# Nanobody mutations against a DUF2922 domain-containing protein

The target was a DUF2922 domain-containing protein from Eubacteriales, possibly a single domain of it.

Target sequence: MKGGIFKMADKSLVMTFINQEGTRANITLPGVKDNITQQEVSVVMDTIIAGNVFASSGGDLLSKHSAQVTERNVTELNVR

Starting nanobody sequence: QVQLVESGGGLVQAGGSLRLSCGASGTTSRFLVMGWYRQASGKQRELVASIILESYTKYADSVKGRFTISRDNAKNTVYLQMNSLKPEDTAVYYCKAAGNRGGVPSVYWGQGTQVTVSS

In silico complex, binder last:
Amino acid sequence: MKGGIFKMADKSLVMTFINQEGTRANITLPGVKDNITQQEVSVVMDTIIAGNVFASSGGDLLSKHSAQVTERNVTELNVR
Amino acid sequence: QVQLVESGGGLVQAGGSLRLSCGASGTTSRFLVMGWYRQASGKQRELVASIILESYTKYADSVKGRFTISRDNAKNTVYLQMNSLKPEDTAVYYCKAAGNRGGVPSVYWGQGTQVTVSS
């Protein structure tokens, strides 16, 4: 008998940069693959900086601060 | 040799619409970042709109609600839909793309396309 509970996962990549004013600026990409690696994220962040197509409220993005993968899990409950 | 080529510029009446396209040749790799800049005569080049992959977009305040950036990753092409055009939108519009090859970022510019909005 299969249970009435199942999970759904949705992963997002949150990238934090330091801008020209020295403050933090975030860019979030939804729907990232499950096996994204630290090196792949570093390359993405380097490319975003080099592209220089985003202005934060504190100016251009200059360097990488940090990154994290967040995950939202949804468990539907069988209430019928 | 990677080249970005803009198209779709021209002369249009105020209140009209144009759709700019920017295609890439000389590469099969998808660009992570693509964007549109513009430069009016006598002014500095300014960011108009940018997109990461197909999801994260950013717009200059002066074009929000009127311009929409989008891309077709299968063709390595970026578009700028420009609605409710104003004479102030008159400029040369440039495409920019950034990618990565072997861990090394690379950045390319197009040669530009003129947009002229008459009153």
């Amino acid at each position: 008998m299969k249970g009435g509970i199942f999970k759904m996962a949705d992963k997002s990549l949150v990238m934090t940069f330091i801008n020209q004013e020295g403050t933090r600026a975030n860019i979030t990409l939804p729907g990232v693959k499950d096996n994204i690696t630290q090196q792949e994220v570093s390359v993405v962040m380097d490319t975003i900086i080099a592209g220089n197509v985003f202005a934060s409220s504190g100016g251009d993005l200059l360097s990488k601060h940090s990154a994290q993968v967040t995950e939202r899990n949804v468990t539907e409950l069988n209430v019928r | 040799q990677v080249q970005l080529v803009e198209s779709g510029g021209g002369l249009v009446q105020a209140g009209g619409s144009l759709r700019l396209s920017c295609g890439a040749s000389g590469t099969t790799s998808r660009f992570l970042v693509m964007g549109w800049y513009r430069q009016a005569s006598g002014k500095q080049r300014e960011l108009v709109a940018s997109i990461i992959l197909e999801s994260y977009t950013k717009y200059a305040d002066s074009v929000k609600g009127r311009f929409t950036i989008s891309r077709d990753n299968a063709k390595n092409t970026v578009y700028l839909q420009m609605n409710s055009l104003k004479p102030e939108d008159t400029a040369v519009y440039y495409c920019k793309a950034a990618g990565n090859r072997g861990g090394v970022p690379s950045v390319y510019w197009g040669q530009g396309t003129q947009v002229t909005v008459s009153s």

The largely hydrophobic site spanned a target strand carrying Ile27 and Leu29, a helix including Val43 through Gly51, and a loop from Asn52 to Ala55. The binder's CDR1 and CDR3 lay mainly against the helix, CDR2 bridged strand and loop, and framework residues also met the loop. Numbering is sequential along each chain and follows no antibody scheme.

All structures and effects on binding were computed by a structure prediction model, and none was measured. Each design was a binder mutation made on, and compared with, the best design so far, called the baseline.

## Ala98→Val

Introducing Ala98→Val into CDR3 decreased the binder's predicted affinity. Alanine had only grazed target Thr47 and Gly51. Valine pressed against both, but binder Val107 lost its contact with target Ala50, suggesting that the added bulk disturbed neighboring packing.

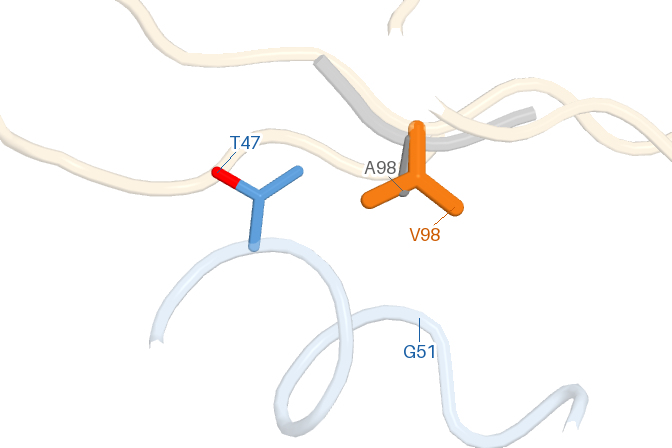
Ala98→Val beside target Thr47 and Gly51, with the old side chain gray, the new one orange and target residues blue. These views use one predicted model apiece and draw its polar contacts as dashes; the discussion ignores those that don't recur across predictions.

## Ala98→Pro

Against the baseline, Ala98→Pro was predicted to lose heavily on binding. The model could not place the binder reliably, so no new contacts could be read. Proline restricts the backbone and lacks an amide hydrogen, which may have distorted the base of CDR3.

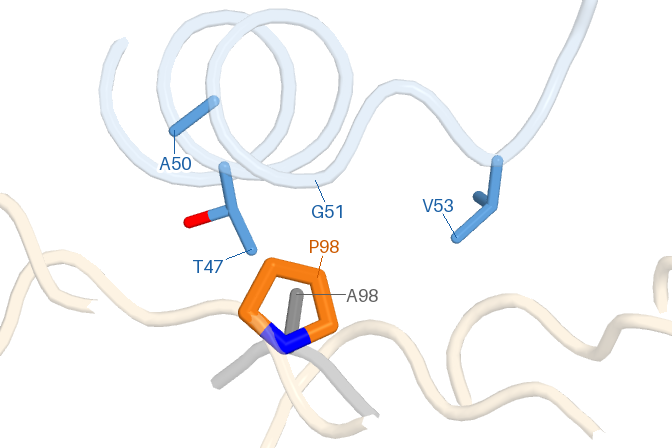
Ala98→Pro with target Thr47, Ala50, Gly51 and Val53.

## Lys58→Gln

The predicted affinity of the Lys58→Gln variant came out ahead, and it became the baseline. In CDR2, lysine had rested on target Phe54 and hydrogen-bonded to the backbone of target Ala55. Glutamine kept both interactions and also packed against Ala55. Its neutral amide may have been easier to seat beside this nonpolar loop than a charged amine.

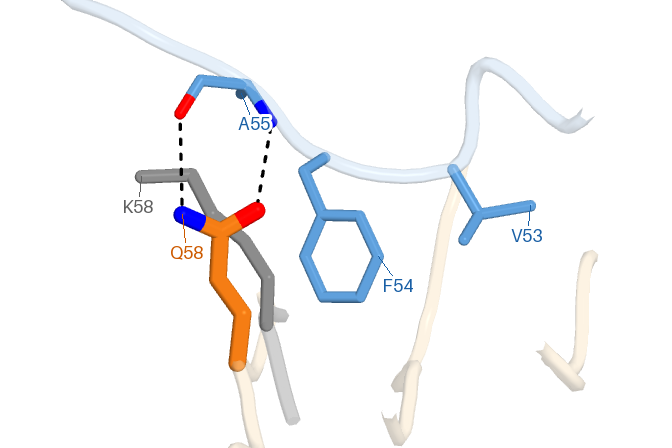
Lys58→Gln with target Val53, Phe54 and Ala55.

## Ile52→Arg

Ile52→Arg greatly weakened the modelled interaction. This CDR2 isoleucine had sat among target Ile27, Leu29, Ile48 and Phe54, whereas arginine yielded no dependable arrangement of the complex. Burying a long, charged side chain in that hydrophobic patch was probably too costly.

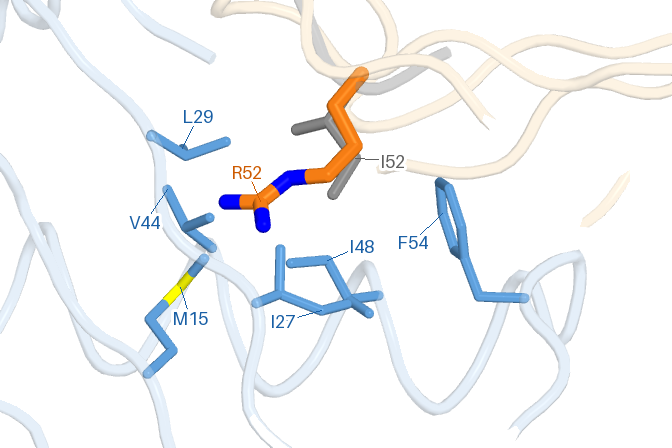
Ile52→Arg laid onto the earlier design's pose, among target Met15, Ile27, Leu29, Val44, Ile48 and Phe54.

## Gly99→Tyr

The Gly99→Tyr variant outperformed the baseline in predicted binding and was carried forward. Both residues at this CDR3 position only brushed target Thr47, and binder Pro105 lost contact with target Asp46, so the contacts did not explain the gain. Replacing a flexible glycine may have steadied the loop.

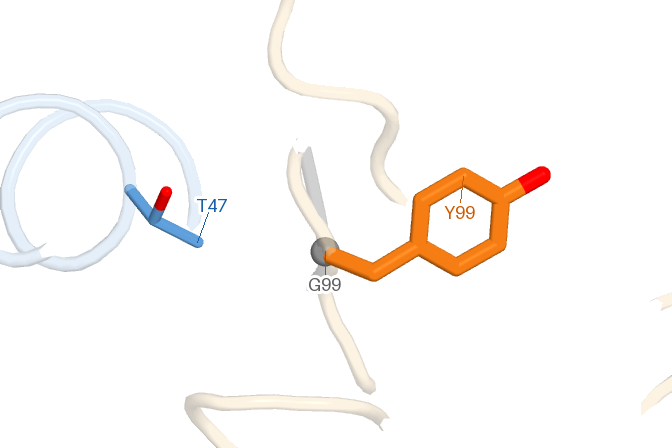
Gly99→Tyr beside target Thr47.

## Leu53→Met

Introducing Leu53→Met into CDR2 left predicted affinity about the same, and leucine stayed. Leucine had skimmed target Leu29, while methionine lightly touched both Leu29 and Val44. Neither engaged closely, which may be why these hydrophobic side chains were interchangeable.

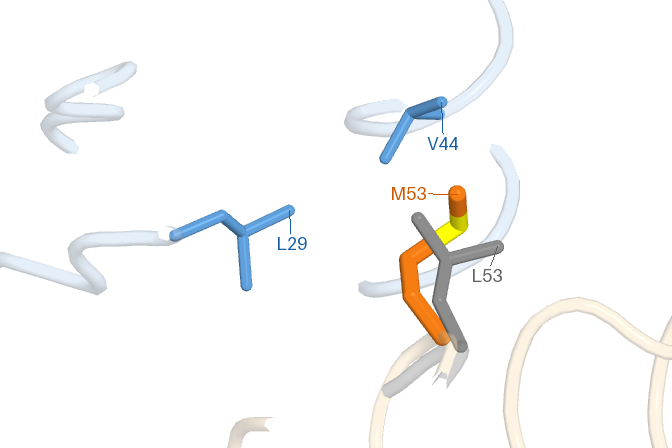
Leu53→Met with target Leu29 and Val44.

## Leu32→Lys

Against the baseline, Leu32→Lys lost on predicted binding. The CDR1 leucine had lain firmly against target Val44 and Thr47, which lysine scarcely reached. Elsewhere, binder Asn100 lost a hydrogen bond to target Thr47 and binder Ser55 left target Pro30, although binder Tyr56 and Pro105 picked up target Leu29 and Asp46, respectively. A charged side chain probably suited this helix face poorly.

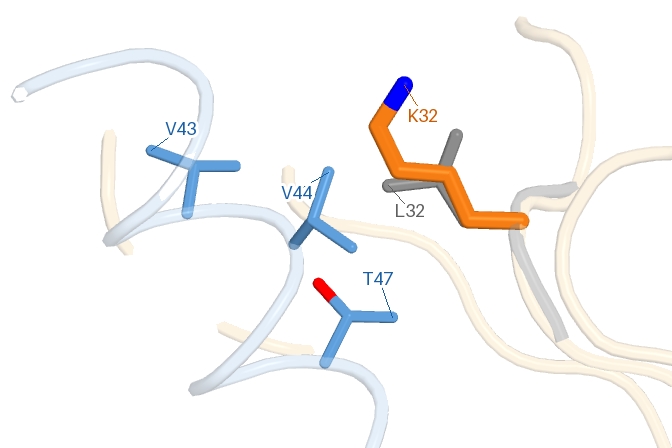
Leu32→Lys with target Val43, Val44 and Thr47.

## Gln58→His

The computed affinity of the Gln58→His variant came out behind. Histidine preserved the contact with target Phe54 but dropped the hydrogen bond to the Ala55 backbone. Its rigid ring likely could not put a polar atom where glutamine had.

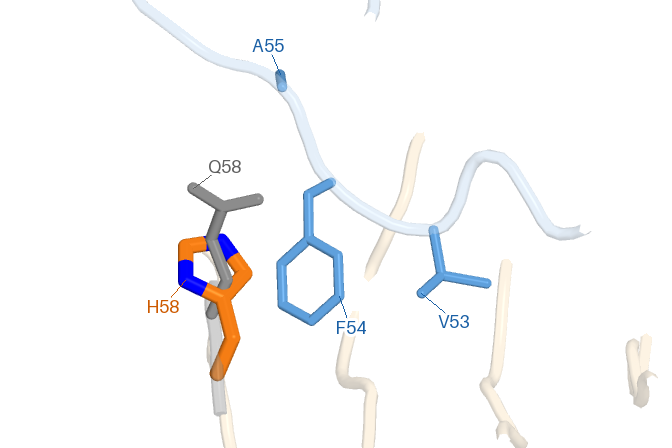
Gln58→His with target Val53, Phe54 and Ala55.

## Ile52→Lys

Ile52→Lys sharply weakened the predicted interaction. The baseline's isoleucine contacted target Ile27, Leu29 and Ile48, but with lysine the binder's placement became uncertain. As with arginine, the likely cause was a positive charge in nonpolar surroundings.

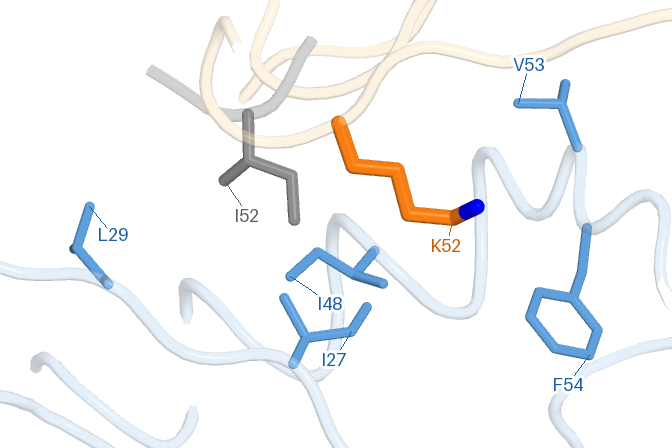
Ile52→Lys laid onto the earlier design's pose, among target Ile27, Leu29, Ile48, Val53 and Phe54.

## Ser50→Pro

The Ser50→Pro variant underperformed the baseline in modelled binding. This CDR2 serine had touched target Val53 and hydrogen-bonded to its backbone, and proline kept only the packing. Binder Tyr37 also lost contact with Val53, and binder Gln58 lost its bond to target Ala55. The serine seemed to help align the target loop with several binder residues.

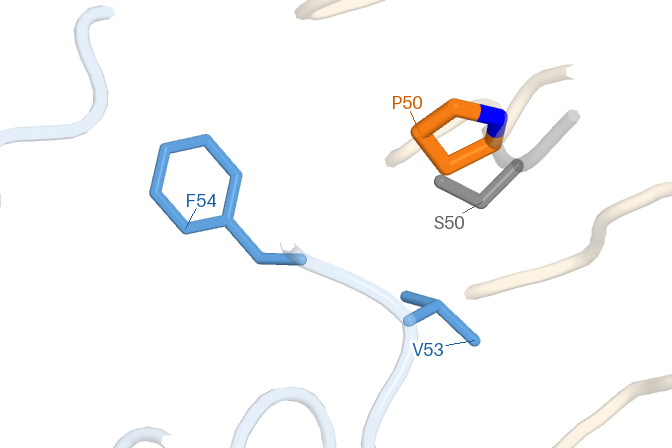
Ser50→Pro with target Val53 and Phe54.

## Val33→Thr

Introducing Val33→Thr into CDR1 lowered predicted affinity. Both side chains contacted target Ile48 and Val53, so the contacts alone gave no explanation. Threonine has nearly valine's shape but swaps a methyl for a hydroxyl, which these hydrocarbon neighbors probably left without a partner.

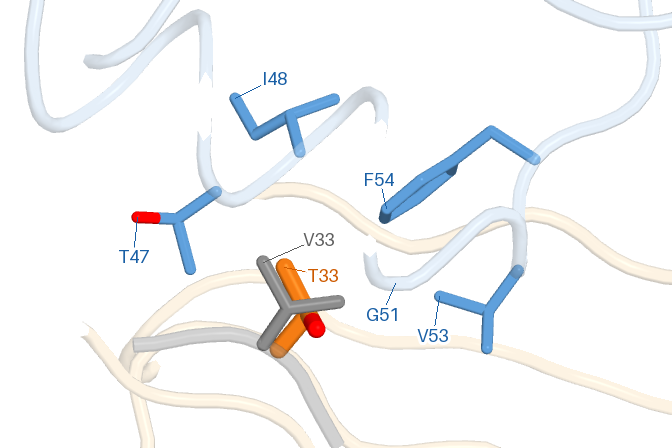
Val33→Thr with target Thr47, Ile48, Gly51, Val53 and Phe54.

## Val33→Ile

Against the baseline, Val33→Ile was predicted to lose by a wide margin. Isoleucine retained valine's contacts with target Ile48 and Val53 and added target Gly51. The extra carbon may have overfilled a snug space, in which case the new contact reflected crowding.

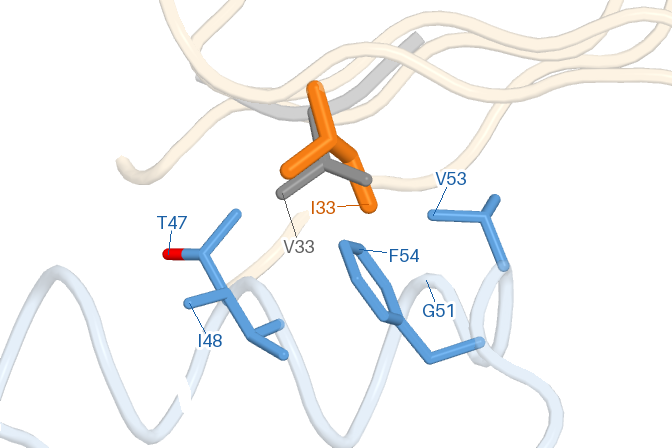
Val33→Ile with target Thr47, Ile48, Gly51, Val53 and Phe54.

## Ile52→Leu

The predicted affinity of the Ile52→Leu variant came out ahead, making it the baseline. Leucine kept target Leu29 and Ile48 and traded target Ile27 for Phe54. Binder Val33 also gained contact with Phe54, while binder Ser55 lost target Pro30. Moving the branch point outward preserved hydrophobicity and apparently improved the fit around the aromatic ring.

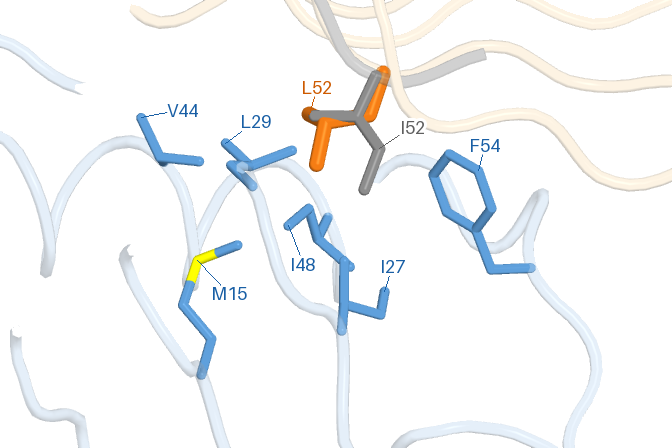
Ile52→Leu among target Met15, Ile27, Leu29, Val44, Ile48 and Phe54.

## Tyr56→Ser

Tyr56→Ser weakened the computed interaction. The CDR2 tyrosine had covered target Ile27 and Phe54, whereas serine hydrogen-bonded to the backbone of target Thr28. Binder Leu53 and Ser55 settled against target Leu29 and Pro30, respectively, but these gains apparently could not replace the ring's broad nonpolar surface.

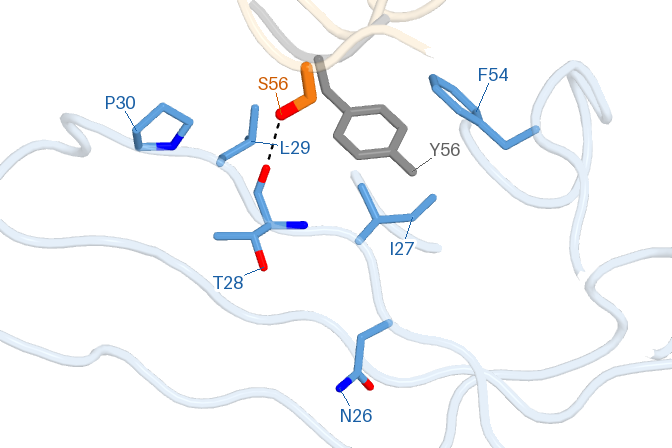
Tyr56→Ser with target Asn26 through Pro30 and Phe54.

## Asn100→Met

The Asn100→Met variant's predicted binding fell short of the baseline. In CDR3, asparagine had contacted target Val43 and hydrogen-bonded to target Thr47. Methionine kept Val43 and reached target Asp46, but gave up the bond, which was probably worth more than the added packing.

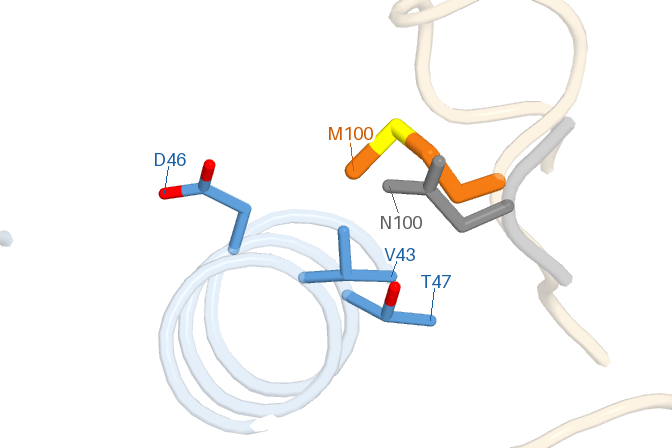
Asn100→Met with target Val43, Asp46 and Thr47.

## Gln58→Asn

Introducing Gln58→Asn decreased predicted affinity. Asparagine still met target Phe54, and binder Val33 gained target Thr47, but the hydrogen bond to the target's Ala55 backbone disappeared. The same amide on a shorter side chain probably lacked the reach.

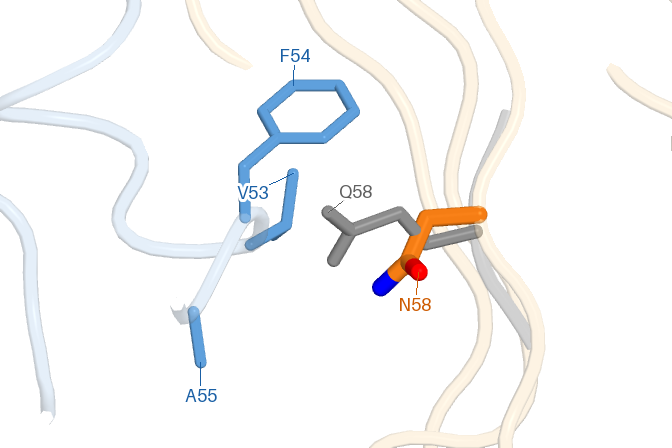
Gln58→Asn with target Val53, Phe54 and Ala55.

## Asn100→Leu

Against the baseline, Asn100→Leu lost on modelled binding. Leucine maintained contact with target Val43, and binder Pro105 gained target Asp46 and Thr47. As with methionine, however, the hydrogen bond to Thr47 was gone, supporting the inference that this position needed a polar group.

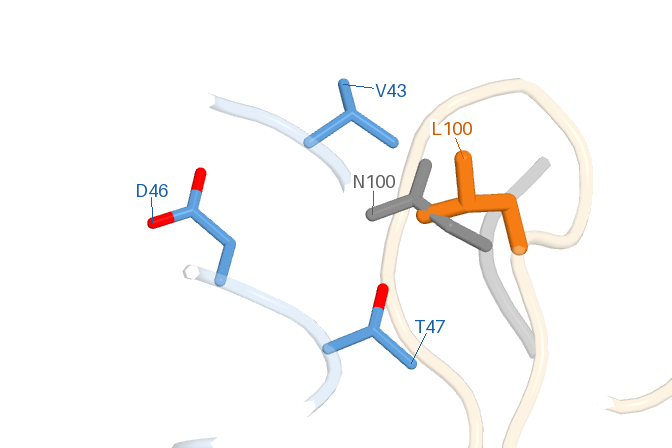
Asn100→Leu with target Val43, Asp46 and Thr47.

## Ser50→Tyr

The predicted affinity of the Ser50→Tyr variant came out far behind. Tyrosine touched target Val53 and Phe54 as serine had, but without the backbone hydrogen bond. Binder Tyr37 and Leu47 both lost Val53, and binder Val33 exchanged Phe54 for target Thr47. Binder Leu52 and Tyr56 gained target Ile27 and Leu29, respectively, suggesting that the bulky ring shifted the interface away from the target loop.

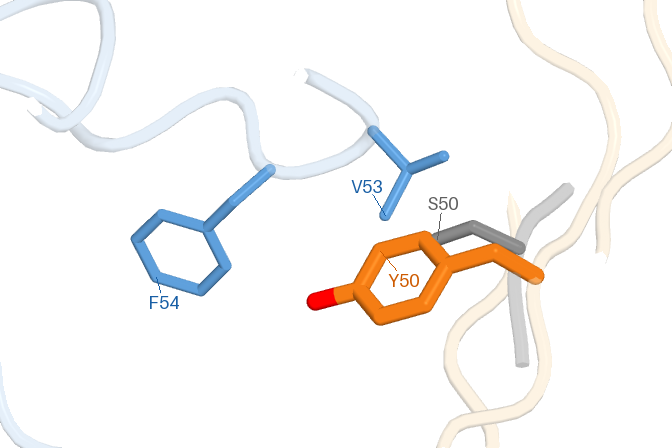
Ser50→Tyr with target Val53 and Phe54.

## Ala98→Ser

Ala98→Ser weakened the predicted interaction. Serine added target Ala50 to alanine's faint contacts with target Thr47 and Gly51, and binder Val33 gained Thr47. These changes did not explain the loss, though the valine and proline results also suggested a space best suited to a methyl group.

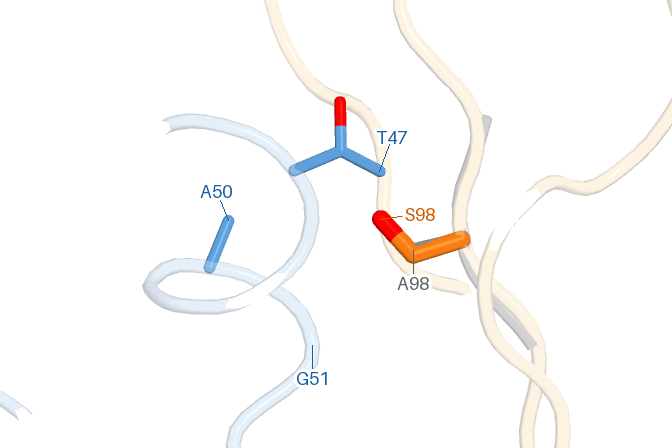
Ala98→Ser with target Thr47, Ala50 and Gly51.

## Final design: Ile52→Leu/Lys58→Gln/Gly99→Tyr

The best design carried Ile52→Leu/Lys58→Gln/Gly99→Tyr. Its predicted binding was far better than the starting nanobody's, and its interface was modelled with confidence.

Final sequence: QVQLVESGGGLVQAGGSLRLSCGASGTTSRFLVMGWYRQASGKQRELVASILLESYTQYADSVKGRFTISRDNAKNTVYLQMNSLKPEDTAVYYCKAAYNRGGVPSVYWGQGTQVTVSS

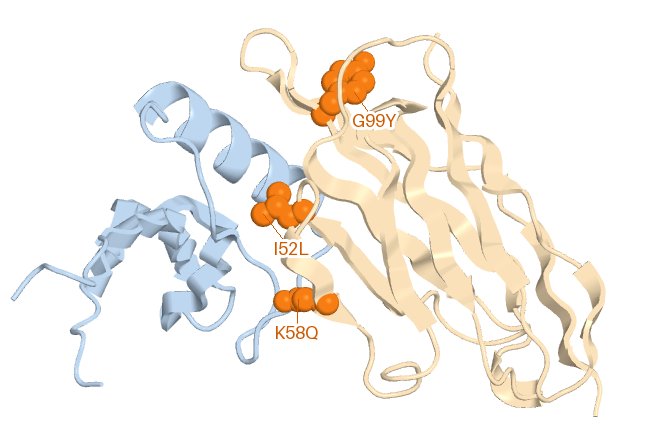
The final complex, with the target pale blue, the binder pale orange and the side chains that differ from the start as orange spheres.

## What this target wants from a binder

Around target Ile27, Leu29, Ile48, Val53 and Phe54, the predictions favored closely fitted hydrophobic binder residues: leucine at 52, valine at 33 and aromatic tyrosine at 56. Along the target helix, they favored nonpolar binder Leu32, small Ala98 and, for unclear reasons, tyrosine over glycine at 99. Binder position 53 accepted leucine or methionine.

They also favored polar side chains with the reach for specific hydrogen bonds: binder Ser50 and Gln58 to the backbones of target Val53 and Ala55, and binder Asn100 to target Thr47. Binder Tyr37 and Lys96 bonded to the backbones of target Asn52 and Gly51, and binder Leu47, Pro105 and Val107 supplied packing, but these positions went untested.

The predictions argued against positive charge at binder positions 32 and 52, proline or extra bulk at 50 and 98, a hydroxyl at 33 or 98, enlarging 33, and removing the ring at 56. They also disfavored giving up the hydrogen bonds at 50, 58 or 100, even when new packing appeared in exchange.